Redesigning an antibody against a DUF2188 domain protein

The starting design was an antibody Fv, modelled with loops from both chains resting against a DUF2188 domain-containing protein from Alphaproteobacteria. The binding effects described here, like the structures behind them, were computed rather than measured.

Target sequence: MASKGQHVIPSGGKWIVRRAGSLRASNTCNTYAEALSKATTIARNQGSGIFVHGKDGRIVRHIPVSKGGSKSK

Starting design: VH: EVQLQESGPSLVKPSQTLSLTCSVTGVSVTSKAWNWIRKFPGNKFEYMGYINEIEFVFYNPSLKSRISFTRDTSKNQFYLKLNSVTTEDTATYYCAIISEGIWGAGTTVTVSS VL: DVVMTQSPVSLPVSLGDQASISCRSSQSLDDEYGFYTLHWFLQKPGQSPKLLIYKVSNRASGVPDRFSGSGSGTDFTFKISRVEAEDLGVYFCFQTSHLPFTFGGGTKLEIK

The two are predicted to dock like this:
């Protein structure tokens, strides 16, 4: 699988949250903040990062996330 | 200076797989989001999708699961495969960096028996 | 998918005339952080597309100031203040606000 982690992708004023390798939209959020919160929860559980996409498909932000369970971010 | 050049077959038979290459000079294939776009007869463009600097892919749902993109860092190239082609896939295919307005010259592919 | 409707399909002009091309989208191209991702490009026969205007109103590098763009929401306009012979060809709008990106049907600028 290329590019592991959670992806936050803008589309039409909404935000898609998708795992790497998925071709189907799985979660659509109304705001960037909601999308980032959802992506953080999933990434923490998986010990993976978050990749924020720009409109042109480039990665504009990479947020490393510590593996979750009982501690910090 | 960044240049893009498409290459591949000009004629493909129905039901076969179309494979196209975009050769990149002037910048690393690992540094951009790379797009495929096609133009049908009659001035109709269709966005096909992208592969980006971390190999994340987006595919236009209109192409369903027929399409795939890959890249090769050592050759500084990225690729399009389109399975199970029909005459409706006859088009000029472009690779592009959309955000920079940089397009290849295009390659015309005819799907015909 | 967002449908982009471009008019007119053909625009005959005399050299030196003003030209105006309309592009309408089936959904707003506004987004919550204020970027309009509607662009205009020109394609001449046998040539690659040439970006002219990006993000509604910004001229691409090397594009003369006789080219301009405006609009918001669902209604966008491209203008050439004084048409020159090198301006002839087919003009397209396209949007990068909604995935998948979509294109207008083109407007052929030609001498009458």
């Amino acid at each position: 699988m290329a590019s592991k982690g959670q992806h936050v992708i803008p589309s039409g004023g909404k935000w898609i949250v998708r795992r790497a390798g998925s071709l189907r939209a799985s979660n659509t959020c109304n705001t960037y903040a909601e999308a980032l919160s959802k992506a953080t929860t999933i990434a923490r559980n998986q010990g993976s990062g978050i990749f924020v996409h720009g409109k042109d498909g480039r990665i504009v932000r990479h947020i490393p996330v510590s593996k979750g369970g009982s501690k910090s971010k | 200076e960044v240049q893009l050049q498409e290459s591949g077959p000009s004629l493909v038979k129905p039901s076969q797989t179309l494979s196209l290459t975009c050769s990149v000079t002037g910048v690393s294939v690992t540094s951009k989001a790379w797009n495929w776009i096609r133009k049908f007869p009659g001035n109709k463009f269709e966005y096909m999708g992208y592969i980006n600097e971390i190999e994340f892919v987006f595919y236009n749902p209109s192409l369903k699961s027929r399409i795939s993109f890959t890249r090769d860092t050592s050759k500084n190239q990225f690729y399009l495969k389109l399975n199970s082609v029909t005459t409706e896939d006859t088009a000029t295919y472009y690779c592009a960096i959309i955000s920079e307005g940089i397009w290849g010259a295009g390659t015309t592919v005819t799907v015909s028996s | 998918d967002v449908v982009m409707t471009q008019s007119p399909v053909s625009l005959p002009v005399s050299l030196g005339d003003q030209a105006s091309i309309s592009c309408r989208s089936s959904q707003s191209l506004d987004d919550e952080y204020g970027f309009y991702t509607l662009h205009w490009f020109l394609q001449k026969p046998g040539q690659s597309p040439k970006l002219l205007i990006y993000k509604v109103s910004n001229r691409a590098s090397g594009v003369p100031d006789r080219f301009s763009g405006s609009g918001s929401g669902t209604d966008f306009t491209f203008k050439i203040s004084r048409v020159e012979a090198e301006d002839l060809g087919v003009y397209f709008c396209f949007q990068t606000s909604h995935l998948p990106f979509t294109f207008g049907g083109g407007t052929k600028l030609e001498i009458k």

Residues are numbered sequentially along each chain, without an antibody numbering scheme. The heavy chain's second loop, CDR-H2, lay across the target's His7, Ile9, Arg18 and His53 and reached its Gly57 to Ile59 stretch. The light chain met the target's Ser11, Gly12 and Trp15, and light-chain Asp31 formed a salt bridge with the target's Lys55. Each trial mutated the best design so far, called the reference, and mutations were carried forward only when the variant took its place.

The first trial combined light-chain Thr37Glu and Leu99Glu, and its predicted affinity came out ahead of the starting design's. Thr37 had rested against the target's Lys55, whereas Glu37 found no steady partner. Position 99 lost a backbone hydrogen bond to the target's Ser11 and only grazed that loop and Lys55. Extra negative charge may suit a site bearing lysine and arginine, but the pose also shifted, so neither mutation could be credited alone. This variant became the reference.

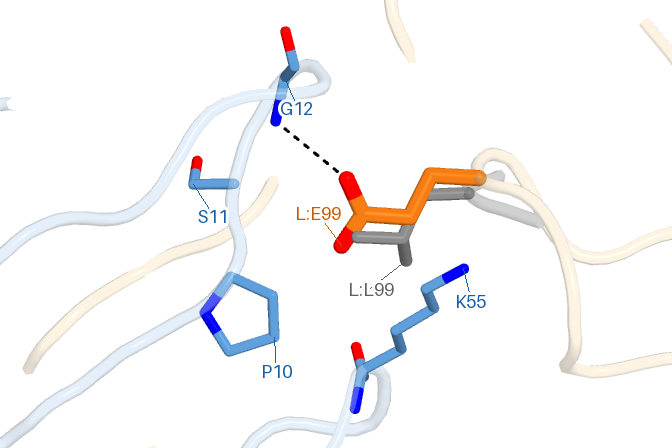
Light-chain Leu99Glu, with the old binder laid onto the new pose, shows the old side chain in gray, the new one in orange and the target's Pro10, Ser11, Gly12 and Lys55 in blue. Dashes in these pictures mark polar contacts in a single prediction; the text follows the consensus of the predictions, so the two can differ.

With light-chain Tyr33Pro and Ser97Arg, the variant was predicted to be a weaker binder than the reference. Tyr33 had brushed the target's Trp15 and Tyr32, and the backbone of Ser97 had hydrogen-bonded to the target's Lys55. The variant could not be placed reliably, so its contacts were unknown. Proline might have distorted CDR-L1, or arginine might have been repelled by the lysine.

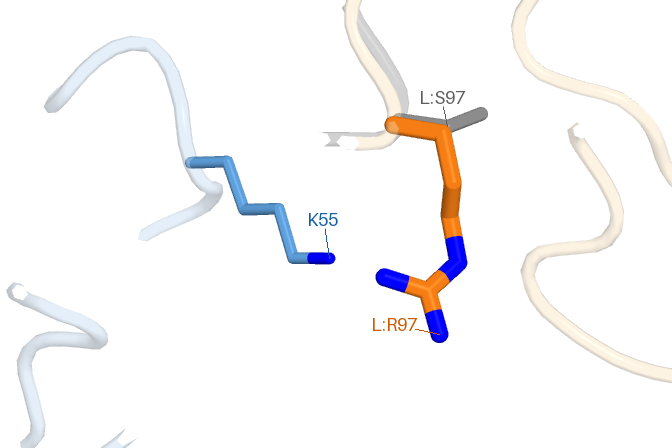
Light-chain Ser97Arg is shown near the target's Lys55, with the variant laid onto the earlier pose.

Introducing heavy-chain Thr30Asn and Phe56Trp was expected to lower binding. Thr30 had only skimmed the target's Met1, while Phe56 had nestled against its Ile9, Ser11 and Ile16. Again the binding position was uncertain. Tryptophan may have been too bulky for that patch, though this remained a guess.

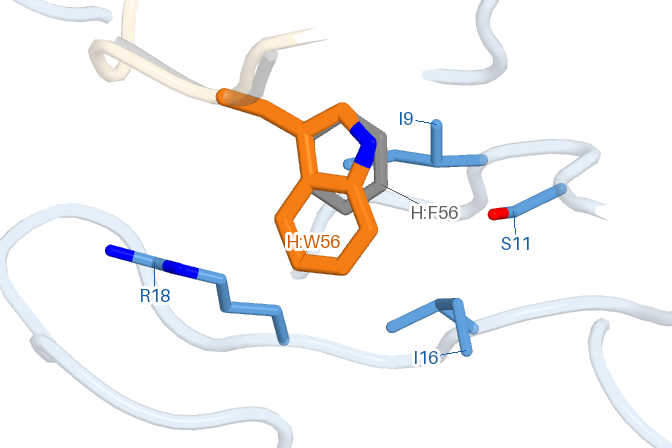
Heavy-chain Phe56Trp is shown with the target's Ile9, Ser11, Ile16 and Arg18.

For heavy-chain Phe58Tyr with light-chain Phe101Leu, computed affinity came out far ahead. Heavy-chain position 58 had no lasting target contact either way, and Leu101 sat against the target's Lys55 and Asp56 as the phenylalanine had. The differences lay elsewhere. Heavy-chain Ile54 gained the target's Arg18, heavy-chain Ile98 its Asp56 and light-chain Tyr33 its Val52, while heavy-chain Asn52 lost hydrogen bonds to its His53 and Gly57. The pair may have let the surrounding loops settle better, and both mutations entered the reference.

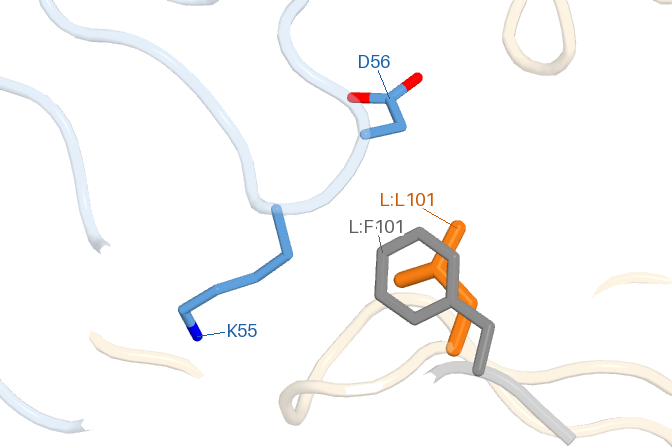
Light-chain Phe101Leu is shown with the target's Lys55 and Asp56.

Heavy-chain Tyr50Trp, tried alone, gave a weaker predicted binder. Tryptophan kept the tyrosine's contacts with the target's Asp56 and Gly57, reached its Ile9 and hydrogen-bonded to the backbone of its Lys55. However, heavy-chain Ile54 lost the target's Arg18, and heavy-chain Phe56 lost its Ser11. The larger ring apparently gained contacts at its neighbours' expense.

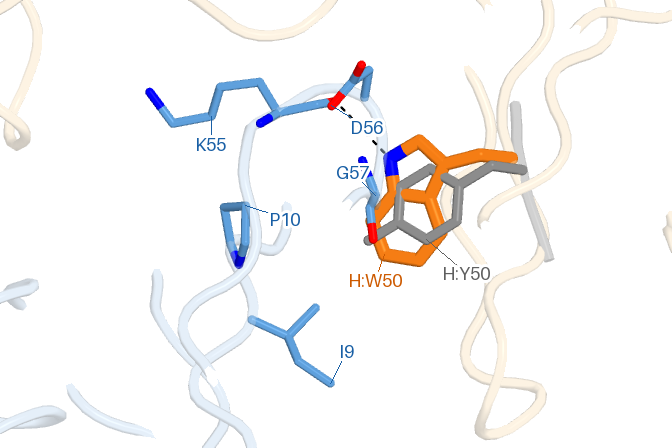
Heavy-chain Tyr50Trp is shown with the target's Ile9, Lys55, Asp56 and Gly57.

Pairing heavy-chain Ile54Val with light-chain Leu101Ser lowered modelled binding. Ile54 had spanned the target's His7, Arg18 and Ala20; the shorter valine packed only against His7, with a backbone hydrogen bond to Arg18. Ser101 gave up the target's Lys55 and Asp56. Both mutations removed nonpolar surface, and either could have been responsible.

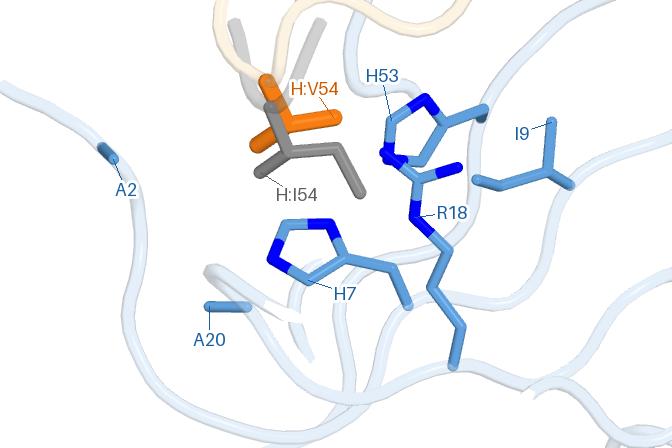
Heavy-chain Ile54Val is shown with the target's His7, Arg18 and Ala20.

With heavy-chain Ala33Arg and light-chain Tyr33Asp, predicted affinity fell far behind. The arginine kept the alanine's contact with the target's Gly57 and added a hydrogen bond to the backbone of its Lys55. The aspartate held none of the tyrosine's partners, which by now were the target's Trp15, Tyr32, Val52, Val60 and His53 backbone. The pose shifted, and heavy-chain Tyr50 lost the target's Asp56 and Gly57. Crowding by arginine and the loss of a nonpolar contact were both plausible causes.

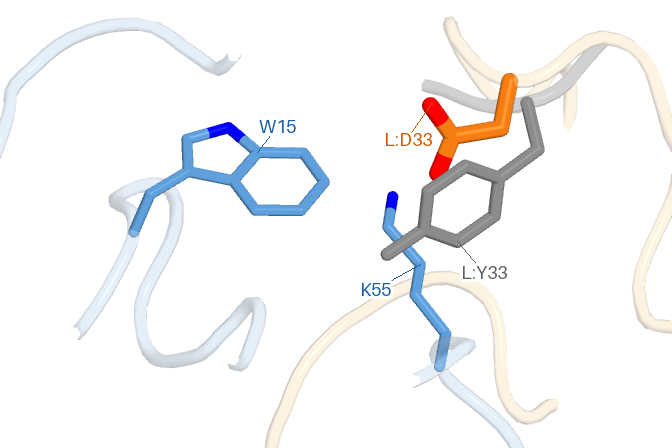
Light-chain Tyr33Asp is shown with the target's Trp15 and Lys55, the old binder laid onto the new pose.

The variant carrying light-chain Tyr33Glu and Glu99Ser was a weaker binder in the predictions. Glu33 exchanged the tyrosine's largely hydrophobic patch for a salt bridge with the target's Arg61. In the reference, Glu99 had hydrogen-bonded to the backbone of the target's Gly12 and leaned on its Lys55, which serine scarcely reached. The new salt bridge seemingly could not repay the combined losses.

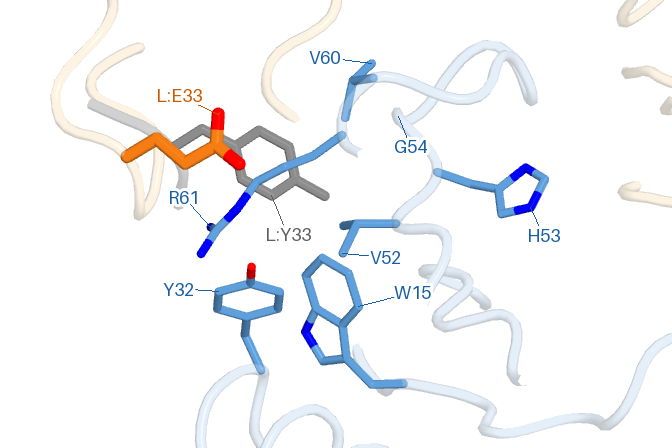
Light-chain Tyr33Glu is shown with the target's Trp15, Tyr32, Val52, Val60 and Arg61.

Introducing heavy-chain Ile54Leu alone was predicted to lower binding sharply. Leucine left the target's His7, Arg18 and Ala20 for its Ser3. Heavy-chain Phe56 lost the target's Ser11 and Ile16, and heavy-chain Ile98 lost its Asp56, although heavy-chain Asn52 regained its earlier hydrogen bonds. Leucine and isoleucine are equal in size but branch differently, so shape probably mattered both for this contact and for seating CDR-H2.

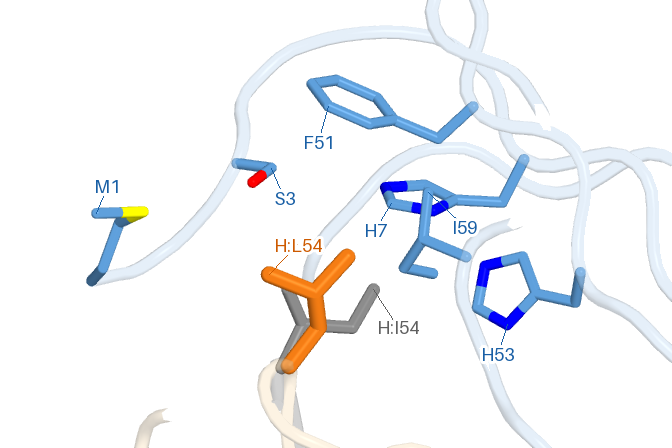
Heavy-chain Ile54Leu is shown with the target's Ser3, His7, Phe51 and Ile59, the old binder laid onto the new pose.

For heavy-chain Tyr50Thr with Ile54Gln, computed affinity came out well behind. Threonine kept the target's Gly57 and replaced the ring's packing against its Asp56 with a hydrogen bond to that residue's backbone. Glutamine kept the target's His7 but traded Arg18 and Ala20 for Phe51 and Ile59. The pose moved and heavy-chain Phe56 lost the same partners as before, suggesting a similar disturbance of CDR-H2.

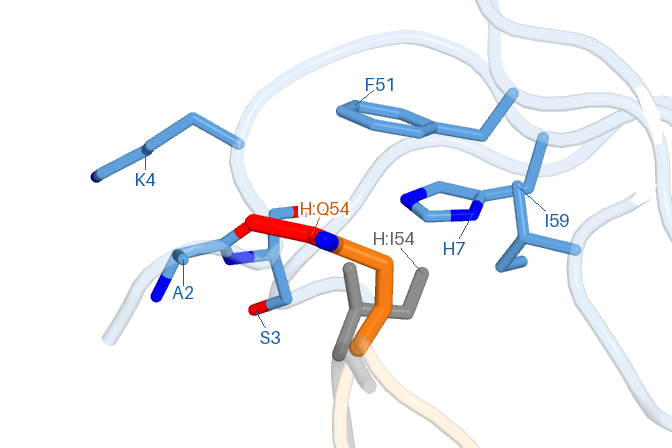
Heavy-chain Ile54Gln is shown with the target's His7, Phe51 and Ile59, the old binder laid onto the new pose.

Heavy-chain Ile54Glu with light-chain Glu32Asn made a much weaker predicted binder. Glu54 left the target's Arg18 and Ala20 for its N-terminus, hydrogen-bonding to Ser3, and heavy-chain Phe56 again lost ground. Light-chain Glu32 had touched the target's Trp15 and Tyr32 and formed a salt bridge with its Lys55, none of which the shorter, neutral asparagine maintained. Either side of the interface could have accounted for the drop.

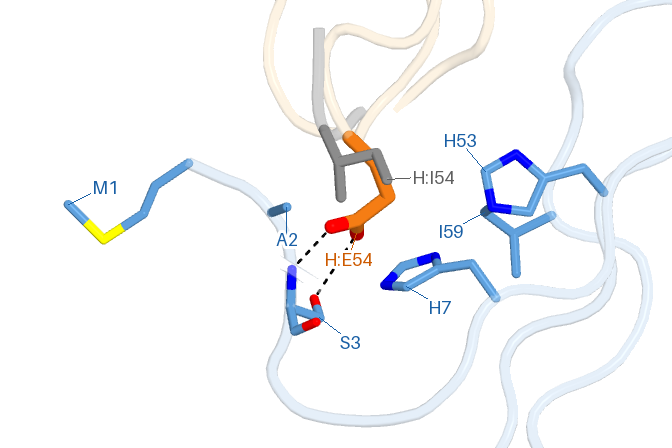
Heavy-chain Ile54Glu is shown with the target's Ala2, Ser3, His7 and His53, the old binder laid onto the new pose.

Introducing light-chain Asp30Leu raised modelled binding. Neither residue made steady contact with the target, but nearby light-chain Tyr33 gained packing against the target's His53. An indirect effect on CDR-L1 was possible, though the contacts explained little. Leu30 was carried into the reference.

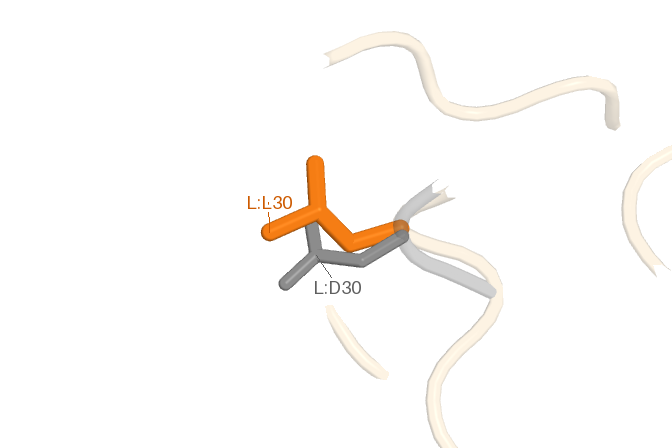
Light-chain Asp30Leu is shown with no target residue close enough to be drawn.

With heavy-chain Ser99Ala and light-chain Leu30Asp, predicted affinity came out behind. Alanine touched the target's Arg58 just as serine had. Restoring the aspartate undid the previous trial, and light-chain Tyr33 lost its packing against the target's His53. That reversal could explain the result without any contribution from the alanine.

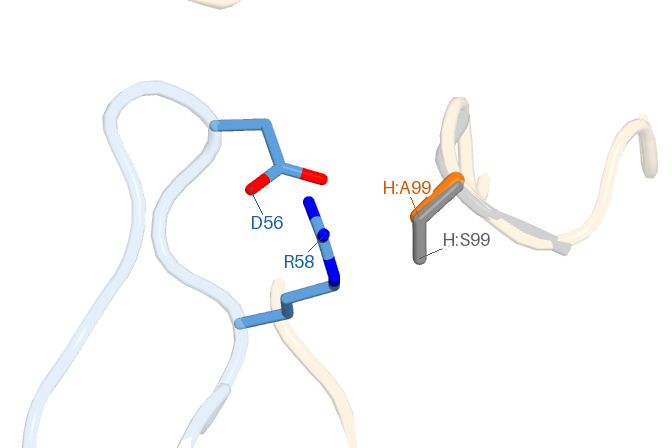
Heavy-chain Ser99Ala is shown with the target's Asp56 and Arg58.

The light-chain Glu32Asp and Glu99Tyr variant was computed to be a far weaker binder. Asp32 preserved both the contact with the target's Trp15 and the salt bridge to its Lys55. Tyr99 stayed against that lysine but moved from the target's Ser11 and Gly12 to its Pro10, and heavy-chain Asn35 lost a hydrogen bond to the backbone of the target's Asp56. The contacts pointed toward position 99, although it was not tested alone.

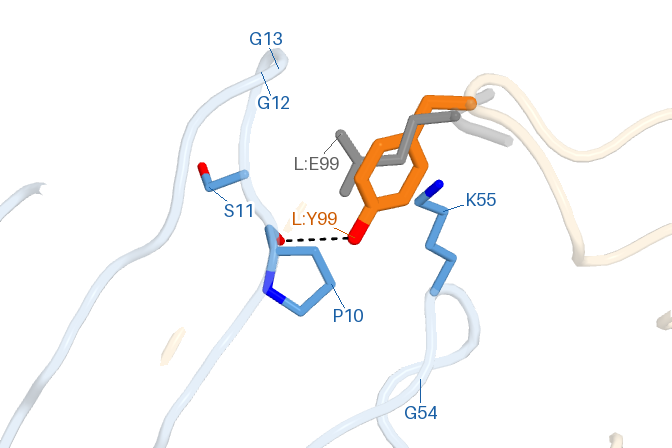
Light-chain Glu99Tyr is shown with the target's Pro10, Ser11, Gly12 and Lys55.

Combining heavy-chain Ile54Leu with light-chain Tyr33Gly was expected to reduce binding greatly. Leucine made only glancing contacts, away from the target's Arg18 and Ala20, and glycine left the patch around the target's Trp15 uncovered. Ile54Leu had already caused a large predicted drop by itself, so the cost of the glycine was unclear.

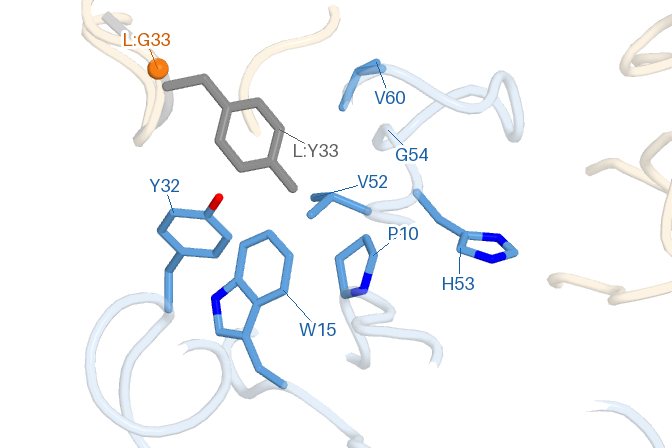
Light-chain Tyr33Gly is shown with the target's Trp15, Tyr32, Val52, His53 and Val60.

For light-chain Glu99Lys with Leu101Thr, modelled affinity came out far behind. Lys99 hydrogen-bonded to the backbone of the target's Pro10 instead of Gly12 and put a positive charge beside its Lys55. Thr101 lost the target's Lys55 and Asp56, and heavy-chain Asn35 again lost its hydrogen bond. Repulsion and reduced packing may both have loosened the hold on this target loop.

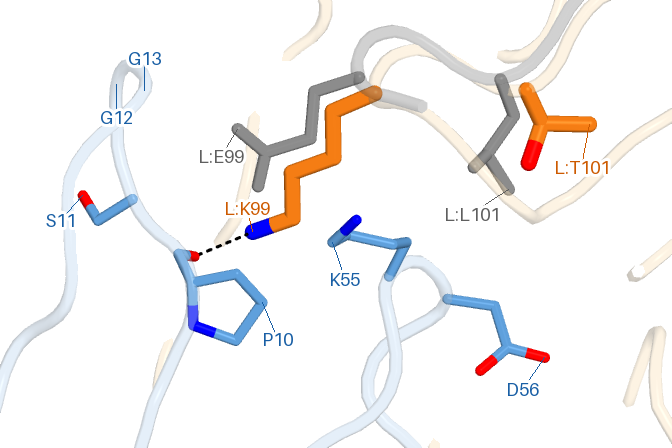
Light-chain Glu99Lys and Leu101Thr are shown with the target's Pro10, Gly12, Lys55 and Asp56.

Light-chain Tyr33Leu gave a roughly equivalent predicted binder, and the reference stayed unchanged. Leucine kept the target's Trp15 and Tyr32 while giving up its Val52, Val60 and His53, including the hydrogen bond. This suggested that nonpolar contact with the target's aromatic rings supplied most of the position's value.

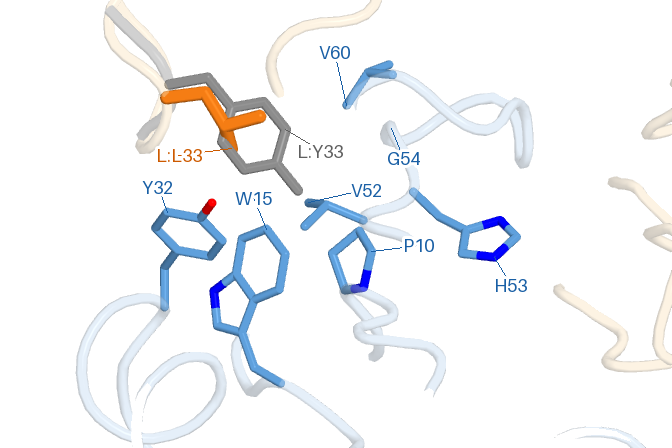
Light-chain Tyr33Leu is shown with the target's Trp15, Tyr32, Val52, His53 and Val60.

Introducing heavy-chain Ile54Lys and light-chain Glu32Ile cut predicted binding steeply. Like glutamine before it, lysine kept the target's His7 but left Arg18 and Ala20 for Phe51 and Ile59, and heavy-chain Phe56 lost the target's Ser11 and Ile16. Ile32 lay against the target's Trp15 and Tyr32 but could not form the salt bridge with its Lys55. Both changes could have contributed.

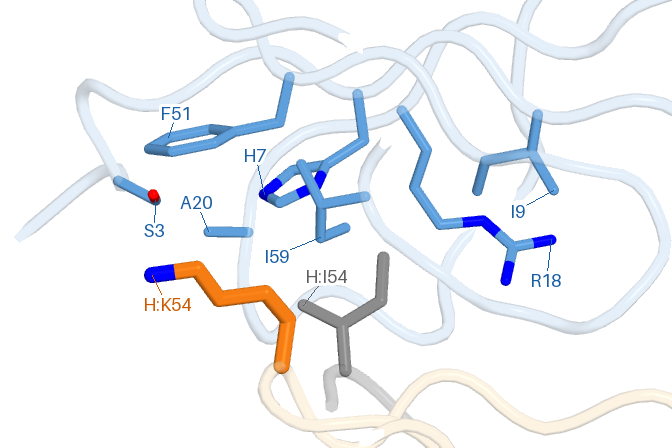
Heavy-chain Ile54Lys is shown with the target's His7, Arg18, Ala20, Phe51 and Ile59.

The best design overall was the one made by light-chain Asp30Leu, which also carried heavy-chain Phe58Tyr and light-chain Thr37Glu, Leu99Glu and Phe101Leu. It was predicted to bind far better than the starting design, with a confidently modelled interface in which light-chain Glu37 formed a salt bridge with the target's Arg58.

Final design: VH: EVQLQESGPSLVKPSQTLSLTCSVTGVSVTSKAWNWIRKFPGNKFEYMGYINEIEFVYYNPSLKSRISFTRDTSKNQFYLKLNSVTTEDTATYYCAIISEGIWGAGTTVTVSS VL: DVVMTQSPVSLPVSLGDQASISCRSSQSLLDEYGFYELHWFLQKPGQSPKLLIYKVSNRASGVPDRFSGSGSGTDFTFKISRVEAEDLGVYFCFQTSHEPLTFGGGTKLEIK

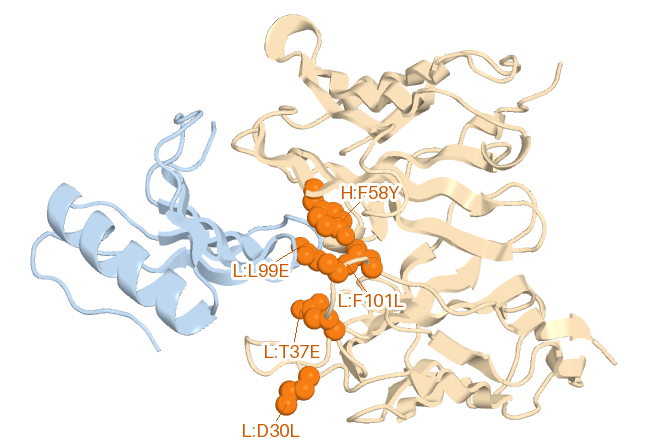
The whole final complex shows the target in pale blue, the binder in pale orange and the side chains that differ from the start as orange spheres.

On the heavy chain, the predictions favored isoleucine at position 54, against the target's His7, Arg18 and Ala20, with Phe56 beside it on the target's Ile9 and Ile16. Every variant that replaced Ile54 fared worse, even with leucine as the only change. Tyrosine was preferred to tryptophan at position 50, and the small Ala33 stayed against the target's Gly57.

On the light chain, they favored acidic residues around the target's Lys55 and Arg58, namely Glu32, Glu37 and Glu99, along with Leu101 against its Lys55 and Asp56, although these were only ever varied in pairs of mutations. Position 33 suited a sizeable hydrophobic side chain, tyrosine or leucine, on the target's Trp15 and Tyr32. Leu30 helped without steady contact, and heavy-chain Tyr58 may have done likewise. The predictions argued against added positive charge near the target's Lys55, small polar residues at light-chain 101, acids at light-chain 33, and new contacts that came at the cost of CDR-H2's fit.